Student: What is the target, and where does the binder sit on it?

Tutor: It is the RNA polymerase subunit sigma-70 from a Chloroflexota bacterium, possibly just one domain. The site is a mostly helical surface, with hydrophobic side chains bordered by charged ones.

Student: Here is the target sequence: MRDEERLVRRAQEYDREALSQLYRQHVGAIYRYIHLRVGREDLAEDLTADVFLKMLEGIESFDYRGVPFAAWLFRIAHGRVVDYFRRQAGKETVSLSEGFSAPGEGPAATTEAALARERLRQALGRLTEEQQQVIVLKFGEGLTNVEVGRLLGKSEGAVKSLQHRALASLRRLLEKDEGEK

And here is the starting design, a 71-residue minibinder: SIKEKLEERLERLKSKKEQFEKYAEEAKKKAEEAKKSGDYSGYLSAKEDFKELKIFVSFFQEVIEKTEERL

Predicted starting complex, target first:
Amino acid sequence: MRDEERLVRRAQEYDREALSQLYRQHVGAIYRYIHLRVGREDLAEDLTADVFLKMLEGIESFDYRGVPFAAWLFRIAHGRVVDYFRRQAGKETVSLSEGFSAPGEGPAATTEAALARERLRQALGRLTEEQQQVIVLKFGEGLTNVEVGRLLGKSEGAVKSLQHRALASLRRLLEKDEGEK
Amino acid sequence: SIKEKLEERLERLKSKKEQFEKYAEEAKKKAEEAKKSGDYSGYLSAKEDFKELKIFVSFFQEVIEKTEERL
């Protein structure tokens, strides 16, 4: 906590070592979060770069006393993912109006595993931001509840509670997909 | 004023971009020297530093351009 505050203060002056250390400490988790949400490596790399561009753009005005740095980065990442899906929805509308795909190509292009991953990705998108962050850090990065709490500025108990609620919501959402009711 | 603050920030950003460009050249030279001396660990480390610094140079450039558009 105190070390991160010092590091952020230096980065606000564009100190080389501070910027490098913040980038290296966070880029893996940010990439993994985005990749879990969008499913493509090239896209995840582009959006991850955009997060750190936004970080550099906004770091002078970042208030390290109000929210943990990692939480701020995840908020930026969430916004980039949401904006991507908004643009993609518009493009798919135009693409669908052209009537390109034959019905038989869809089933042949997917596997049972690919369908399961897509259902999980969609269910993750319906969780709250905090729930998504906990799931990615716990299961994507393998962090302990204490480590997640340190990164997000939460008690270990709060992390356990968020994880429990996130998993319950995922179970419910995935069961709903098997039946409409 | 808002304009004066933006101009001051723009000058800081340009100065920092220039500094990072210099750091990138130093890392490039370090990589070349390590390669010539057979220091493989030093070569790989300096090469990674160079790549990262070039990323930050591109970030600084883009923020400079966006700041100039606001002026």

How should I read the results?

Tutor: All the structures and binding outcomes here are computed by a model, and none is measured. Each mutant is compared with the parent, meaning the best design so far.

Student: The first edit is F59L. Phe59, on the binder's second helix, rests against the target's Ala49, Phe52 and Leu53. What happens?

Tutor: The mutant comes out ahead in the prediction and becomes the parent. Leu59 keeps Phe52 and Leu53 but lets go of Ala49, while binder Glu52 gains packing against target Arg24. Leucine may fit this hydrophobic patch more comfortably than a rigid ring.

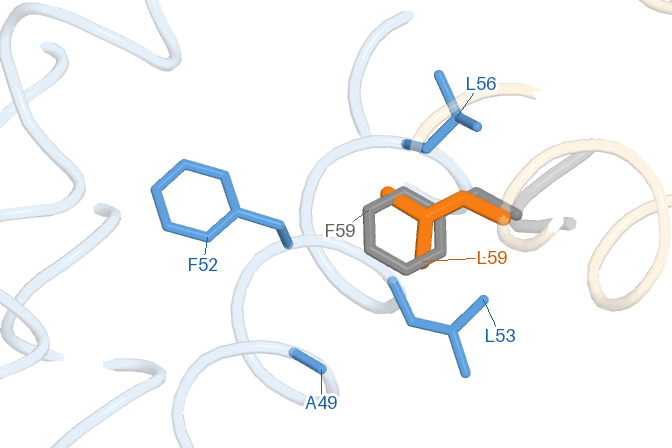
F59L with the old side chain in gray, the new one in orange, and target Ala49, Phe52, Leu53 and Leu56 in blue. In every panel, a dashed line is a polar contact in that particular model; the text counts only contacts that most of the models share.

Student: What about F50H? Phe50, on the same binder helix, has no steady contact with the target.

Tutor: The prediction is essentially unchanged, so the parent stays. His50 makes no steady contact either, which probably explains why a more polar ring matters so little.

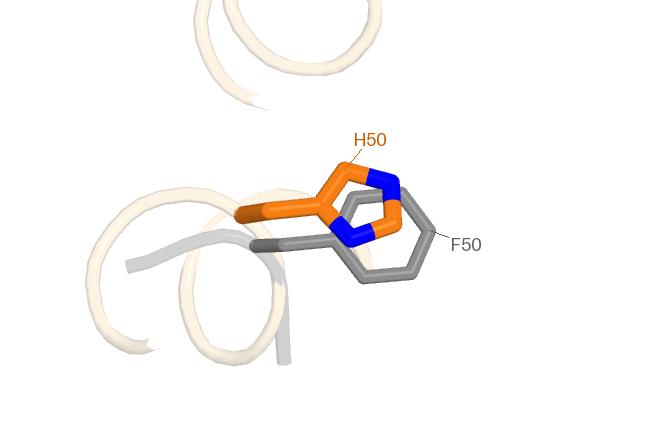
F50H, with no target residue near enough to draw.

Student: F60L changes the binder's Phe60, which lies against target Tyr14 and Leu56 from the second helix. How does it fare?

Tutor: It falls far behind in the prediction and is dropped. The model cannot place the mutant on the target with confidence, so there are no new contacts to read. Leucine is still hydrophobic, but it may lack the reach and flat face needed to span those residues.

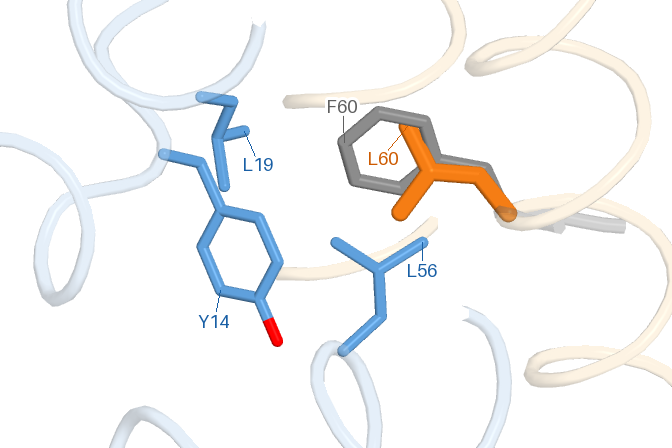
F60L beside target Tyr14, Leu19 and Leu56.

Student: And L59K, where the binder's leucine touches target Phe52 and Leu53?

Tutor: That is expected to hurt badly, and Leu59 stays. No reliable binding arrangement emerges. Lysine would bring a charge onto a hydrophobic patch, probably giving up water without finding a partner. This position seems to welcome a smaller side chain provided it is nonpolar.

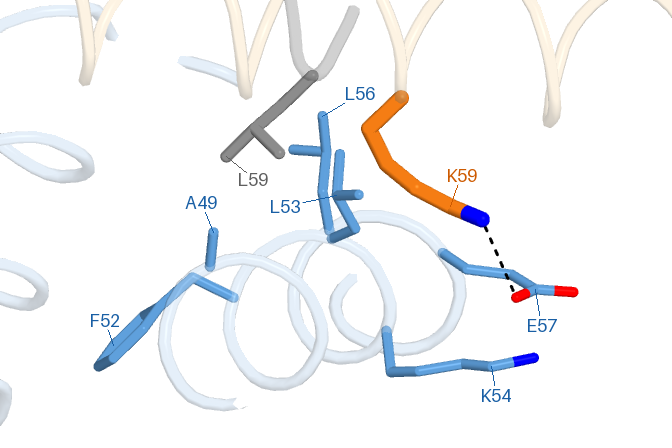
L59K among target Ala49, Phe52, Leu53, Lys54, Leu56 and Glu57.

Student: F60N returns to the binder ring that meets target Tyr14 and Leu56. What does asparagine do?

Tutor: It comes out far behind in the prediction, with no dependable placement on the target. Asparagine is small and polar, so it would cover that surface poorly. Taken with the leucine result, this suggests keeping a large aromatic here, and Phe60 remains.

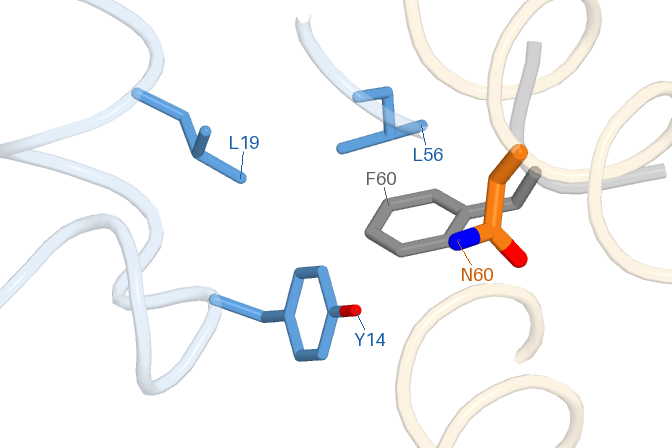
F60N laid onto the parent's pose, with target Tyr14, Leu19 and Leu56.

Student: On the binder's first helix, Lys16 leans on target Tyr14. What is the outlook for K16R?

Tutor: The edit is expected to hurt a great deal, so lysine is retained. The model loses confidence in how the proteins meet. Both residues are positive, and the contacts don't explain so large a change, though arginine's broader tip might be hard to accommodate beside Tyr14.

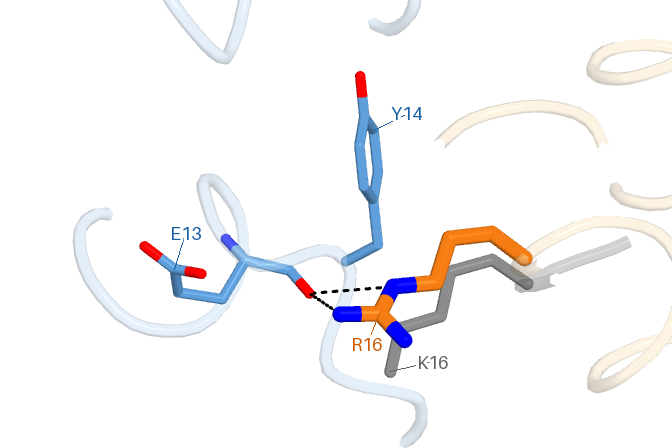
K16R next to target Glu13 and Tyr14.

Student: R12Y is on that helix too. The binder's Arg12 forms a salt bridge with target Glu60.

Tutor: This mutant lands far behind the parent in the prediction and is set aside. Its position on the target is uncertain. Tyrosine cannot supply the positive charge that pairs with Glu60, a plausible cause, although its bulky ring could also contribute.

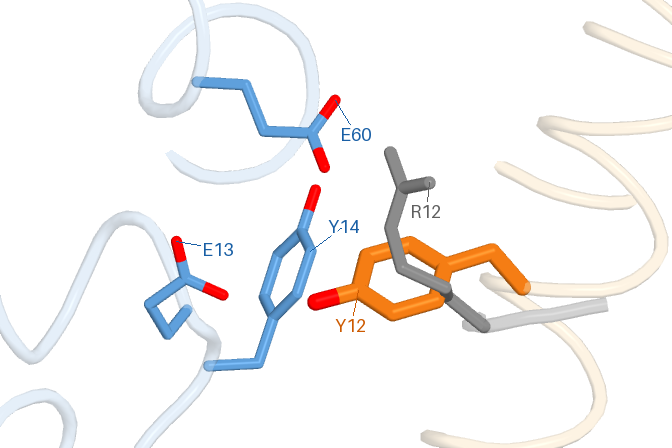
R12Y near target Glu13, Tyr14 and Glu60.

Student: How about V63I? In the parent, Val63 on the second helix contacts target Leu56 and Glu57.

Tutor: It is expected to hurt, and valine stays. Ile63 keeps those neighbors and adds target Leu53, and binder Leu59 gains target Leu56. However, binder Arg9 stops packing against target Glu60. The extra methyl group may shift the helices enough to cost more than the added contacts return.

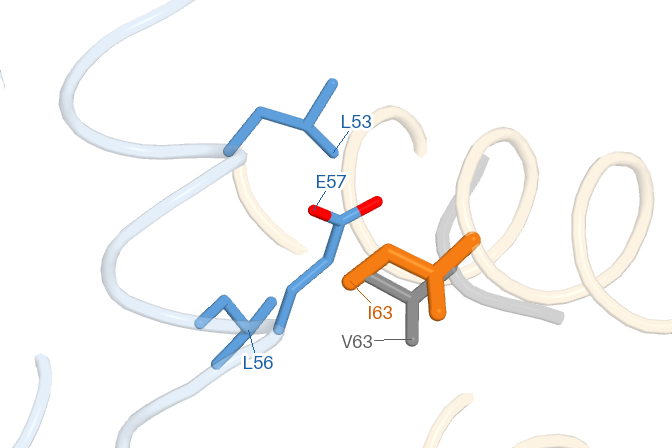
V63I with target Leu53, Leu56 and Glu57.

Student: Then there is I55M. Ile55, on the binder's second helix, only grazes target Tyr23.

Tutor: In the prediction this one comes out ahead, so it is the new parent, carrying F59L+I55M. Met55 now settles against the target's Tyr23, although binder Glu52 loses its packing with target Arg24. Methionine is longer and unbranched, which probably lets it reach a ring that isoleucine hardly could.

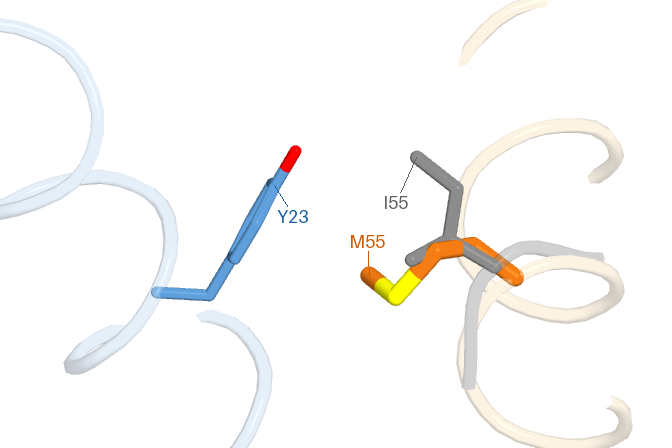
I55M beside target Tyr23.

Student: What does E52N do? Glu52, also on the binder's second helix, hydrogen-bonds to target Ser20, packs against Ser20 and Tyr23, and forms a salt bridge with Arg24.

Tutor: The prediction puts it behind, so Glu52 is kept. Asn52 merely brushes target Tyr23, and the hydrogen bond and salt bridge disappear. Being both shorter and neutral, it seems unable to serve this polar edge of the site.

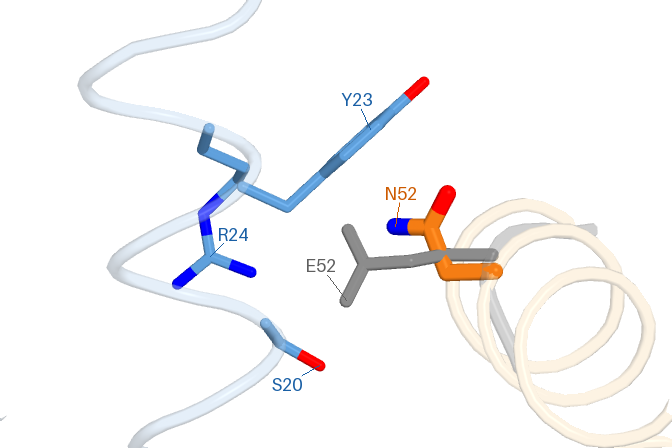
E52N with target Ser20, Tyr23 and Arg24.

Student: Next is F56M. The binder's Phe56 sits on the second helix against target Leu19 and Tyr23.

Tutor: Methionine here is expected to hurt severely, and the parent is unchanged. The model finds no convincing way to dock the mutant. A slender, flexible chain probably cannot replace the broad surface that the ring presents, even though both are hydrophobic.

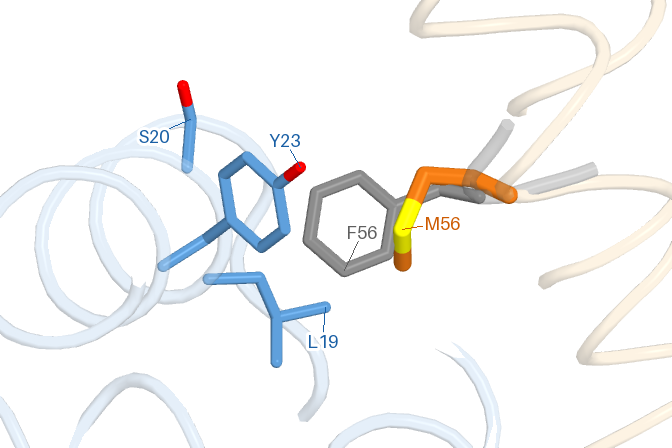
F56M near target Leu19, Ser20 and Tyr23.

Student: And F56K, replacing that same contact with target Leu19 and Tyr23?

Tutor: It also ends up far behind in the prediction, without a trustworthy bound structure, and is discarded. Lysine removes the ring and puts a charge by a hydrophobic surface. Since neutral methionine fares poorly too, losing the ring may be enough to account for it.

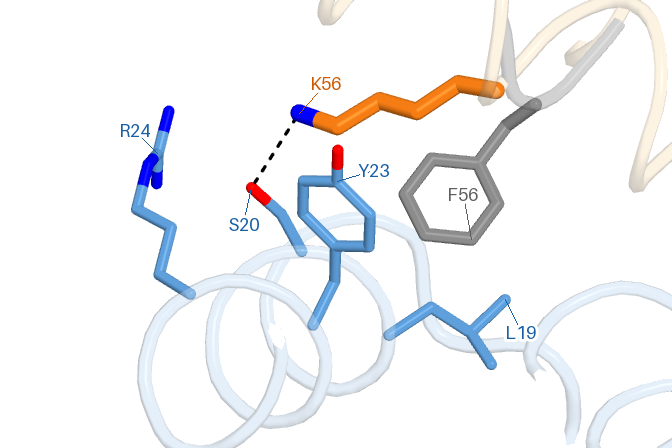
F56K with target Leu19, Ser20, Tyr23 and Arg24.

Student: What about V63H, at the binder valine that touches target Leu56 and Glu57?

Tutor: Behind in the prediction, so Val63 stays. His63 holds the same neighbors, but binder Arg9 loses its hydrogen bonds to target Tyr14 and the Glu57 backbone, along with its packing on Glu60. Both larger residues at position 63 disturb Arg9, which suggests that space here is limited.

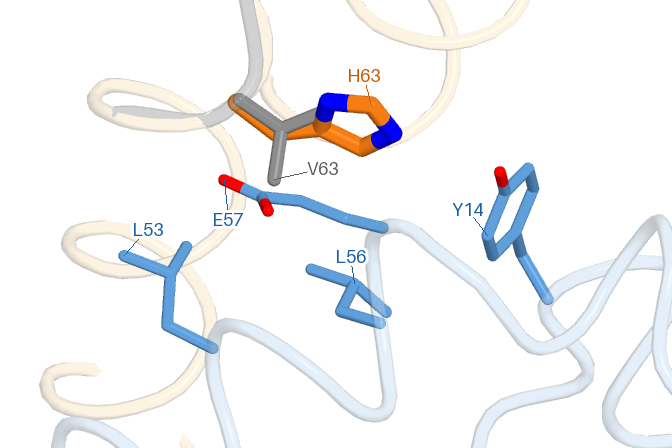
V63H among target Tyr14, Leu53, Leu56 and Glu57.

Student: F56W again changes the binder's Phe56, which rests on target Leu19 and Tyr23. What is the result?

Tutor: It is expected to help, and the parent becomes F59L+I55M+F56W. Trp56 keeps Leu19 and Tyr23 and also reaches the target's Met55 and Leu56. Its larger ring system apparently fills room that phenylalanine leaves open, bridging both target helices. That fits the methionine and lysine results, since each takes aromatic surface away.

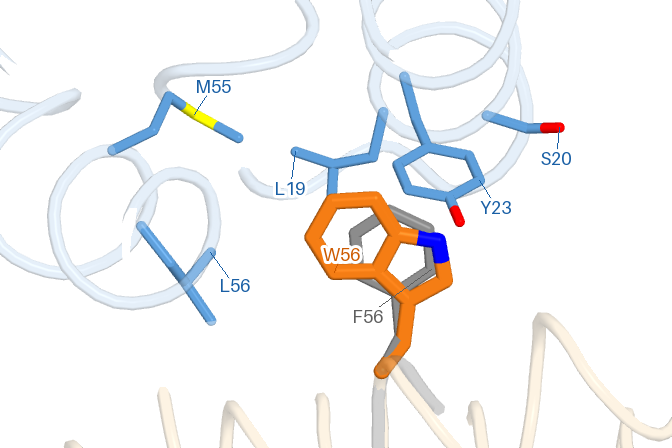
F56W with target Leu19, Ser20, Tyr23, Met55 and Leu56.

Student: Consider A34F. Ala34, on the binder's first helix, has no lasting contact with the target.

Tutor: The mutant comes out about level in the prediction and is not carried forward. Phe34 finds no lasting contact either. A large hydrophobic side chain seems to offer little when there is no target surface within reach.

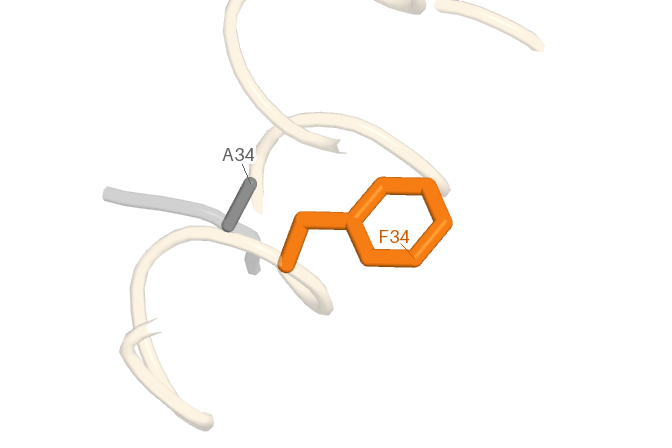
A34F, with no target residue close enough to show.

Student: And K3R? Lys3, near the start of that binder helix, does not steadily touch the target.

Tutor: It is expected neither to help nor to hurt, so the parent stands. Arg3 also stays clear of the target. The same swap is costly at binder position 16, so its effect appears to depend on the surroundings.

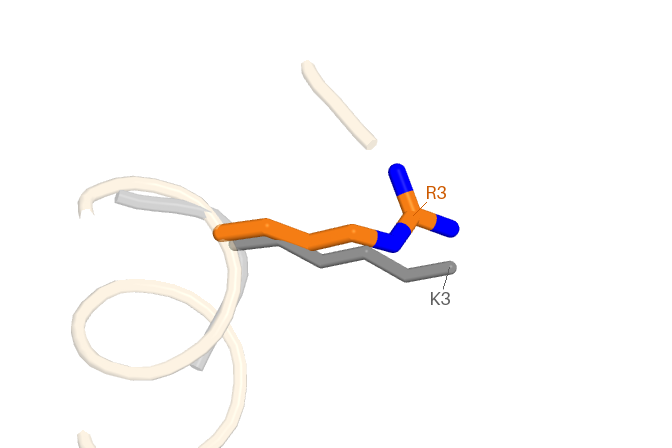
K3R, with no target residue in drawing range.

Student: What happens with E52D? The binder's Glu52 has its hydrogen bond to target Ser20, its packing against Ser20 and Tyr23, and its salt bridge with Arg24.

Tutor: Shortening it is expected to hurt, and glutamate remains. Asp52 preserves the salt bridge but loses Ser20 and Tyr23. Charge alone therefore seems insufficient. Aspartate and asparagine are both a carbon shorter than glutamate, so reach is the likely shared problem.

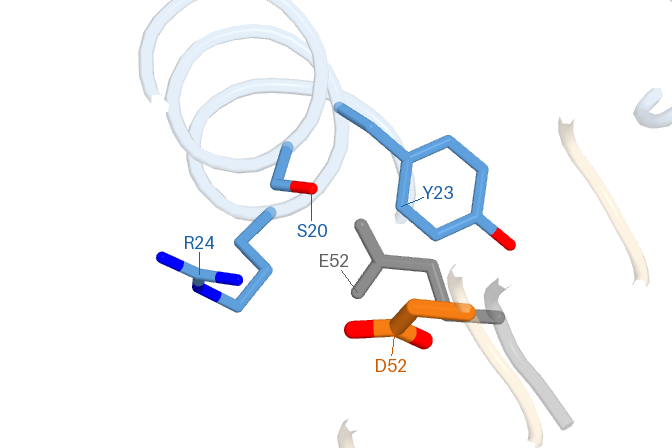
E52D beside target Ser20, Tyr23 and Arg24.

Student: Which design is best overall?

Tutor: The one carrying F59L+I55M+F56W, which comes out far ahead of the start in the prediction and has a confidently modelled interface. Its sequence is: SIKEKLEERLERLKSKKEQFEKYAEEAKKKAEEAKKSGDYSGYLSAKEDFKELKMWVSLFQEVIEKTEERL

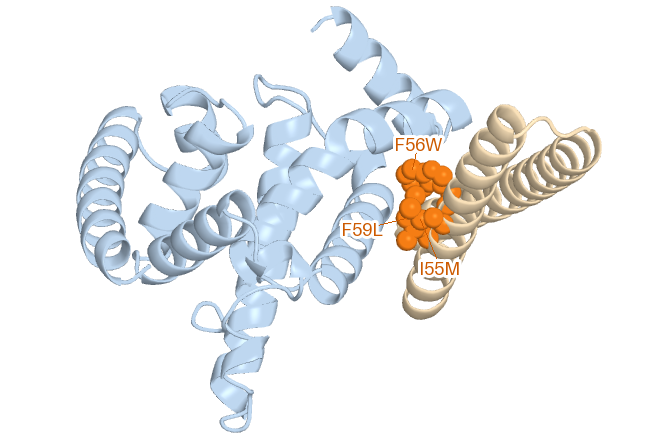
The final complex, with the target in pale blue, the binder in pale orange, and side chains that differ from the start as orange spheres.

Student: So what does this target want from a binder?

Tutor: The predictions favor a hydrophobic center on the binder's second helix. Trp56 supplies a broad aromatic surface across target Leu19, Tyr23, Met55 and Leu56, and Phe60 supplies another against target Tyr14 and Leu56. Around them, the binder does best with a long, flexible Met55 reaching target Tyr23, a nonpolar Leu59 on target Phe52 and Leu53, and a compact Val63.

At the edges, the predictions favor charged side chains of the right length and shape. Binder Glu52 reaches target Ser20, Tyr23 and Arg24, Arg12 pairs with target Glu60, and Lys16 lies against target Tyr14. Binder Arg9 also pairs with Glu60 and hydrogen-bonds nearby, though no mutant tests it directly.

On the binder, the model argues against removing the rings at 56 or 60, putting lysine at 56 or 59, enlarging 63, shortening 52, or using tyrosine at 12 or arginine at 16. The edits at 3, 34 and 50, away from the interface, make little predicted difference.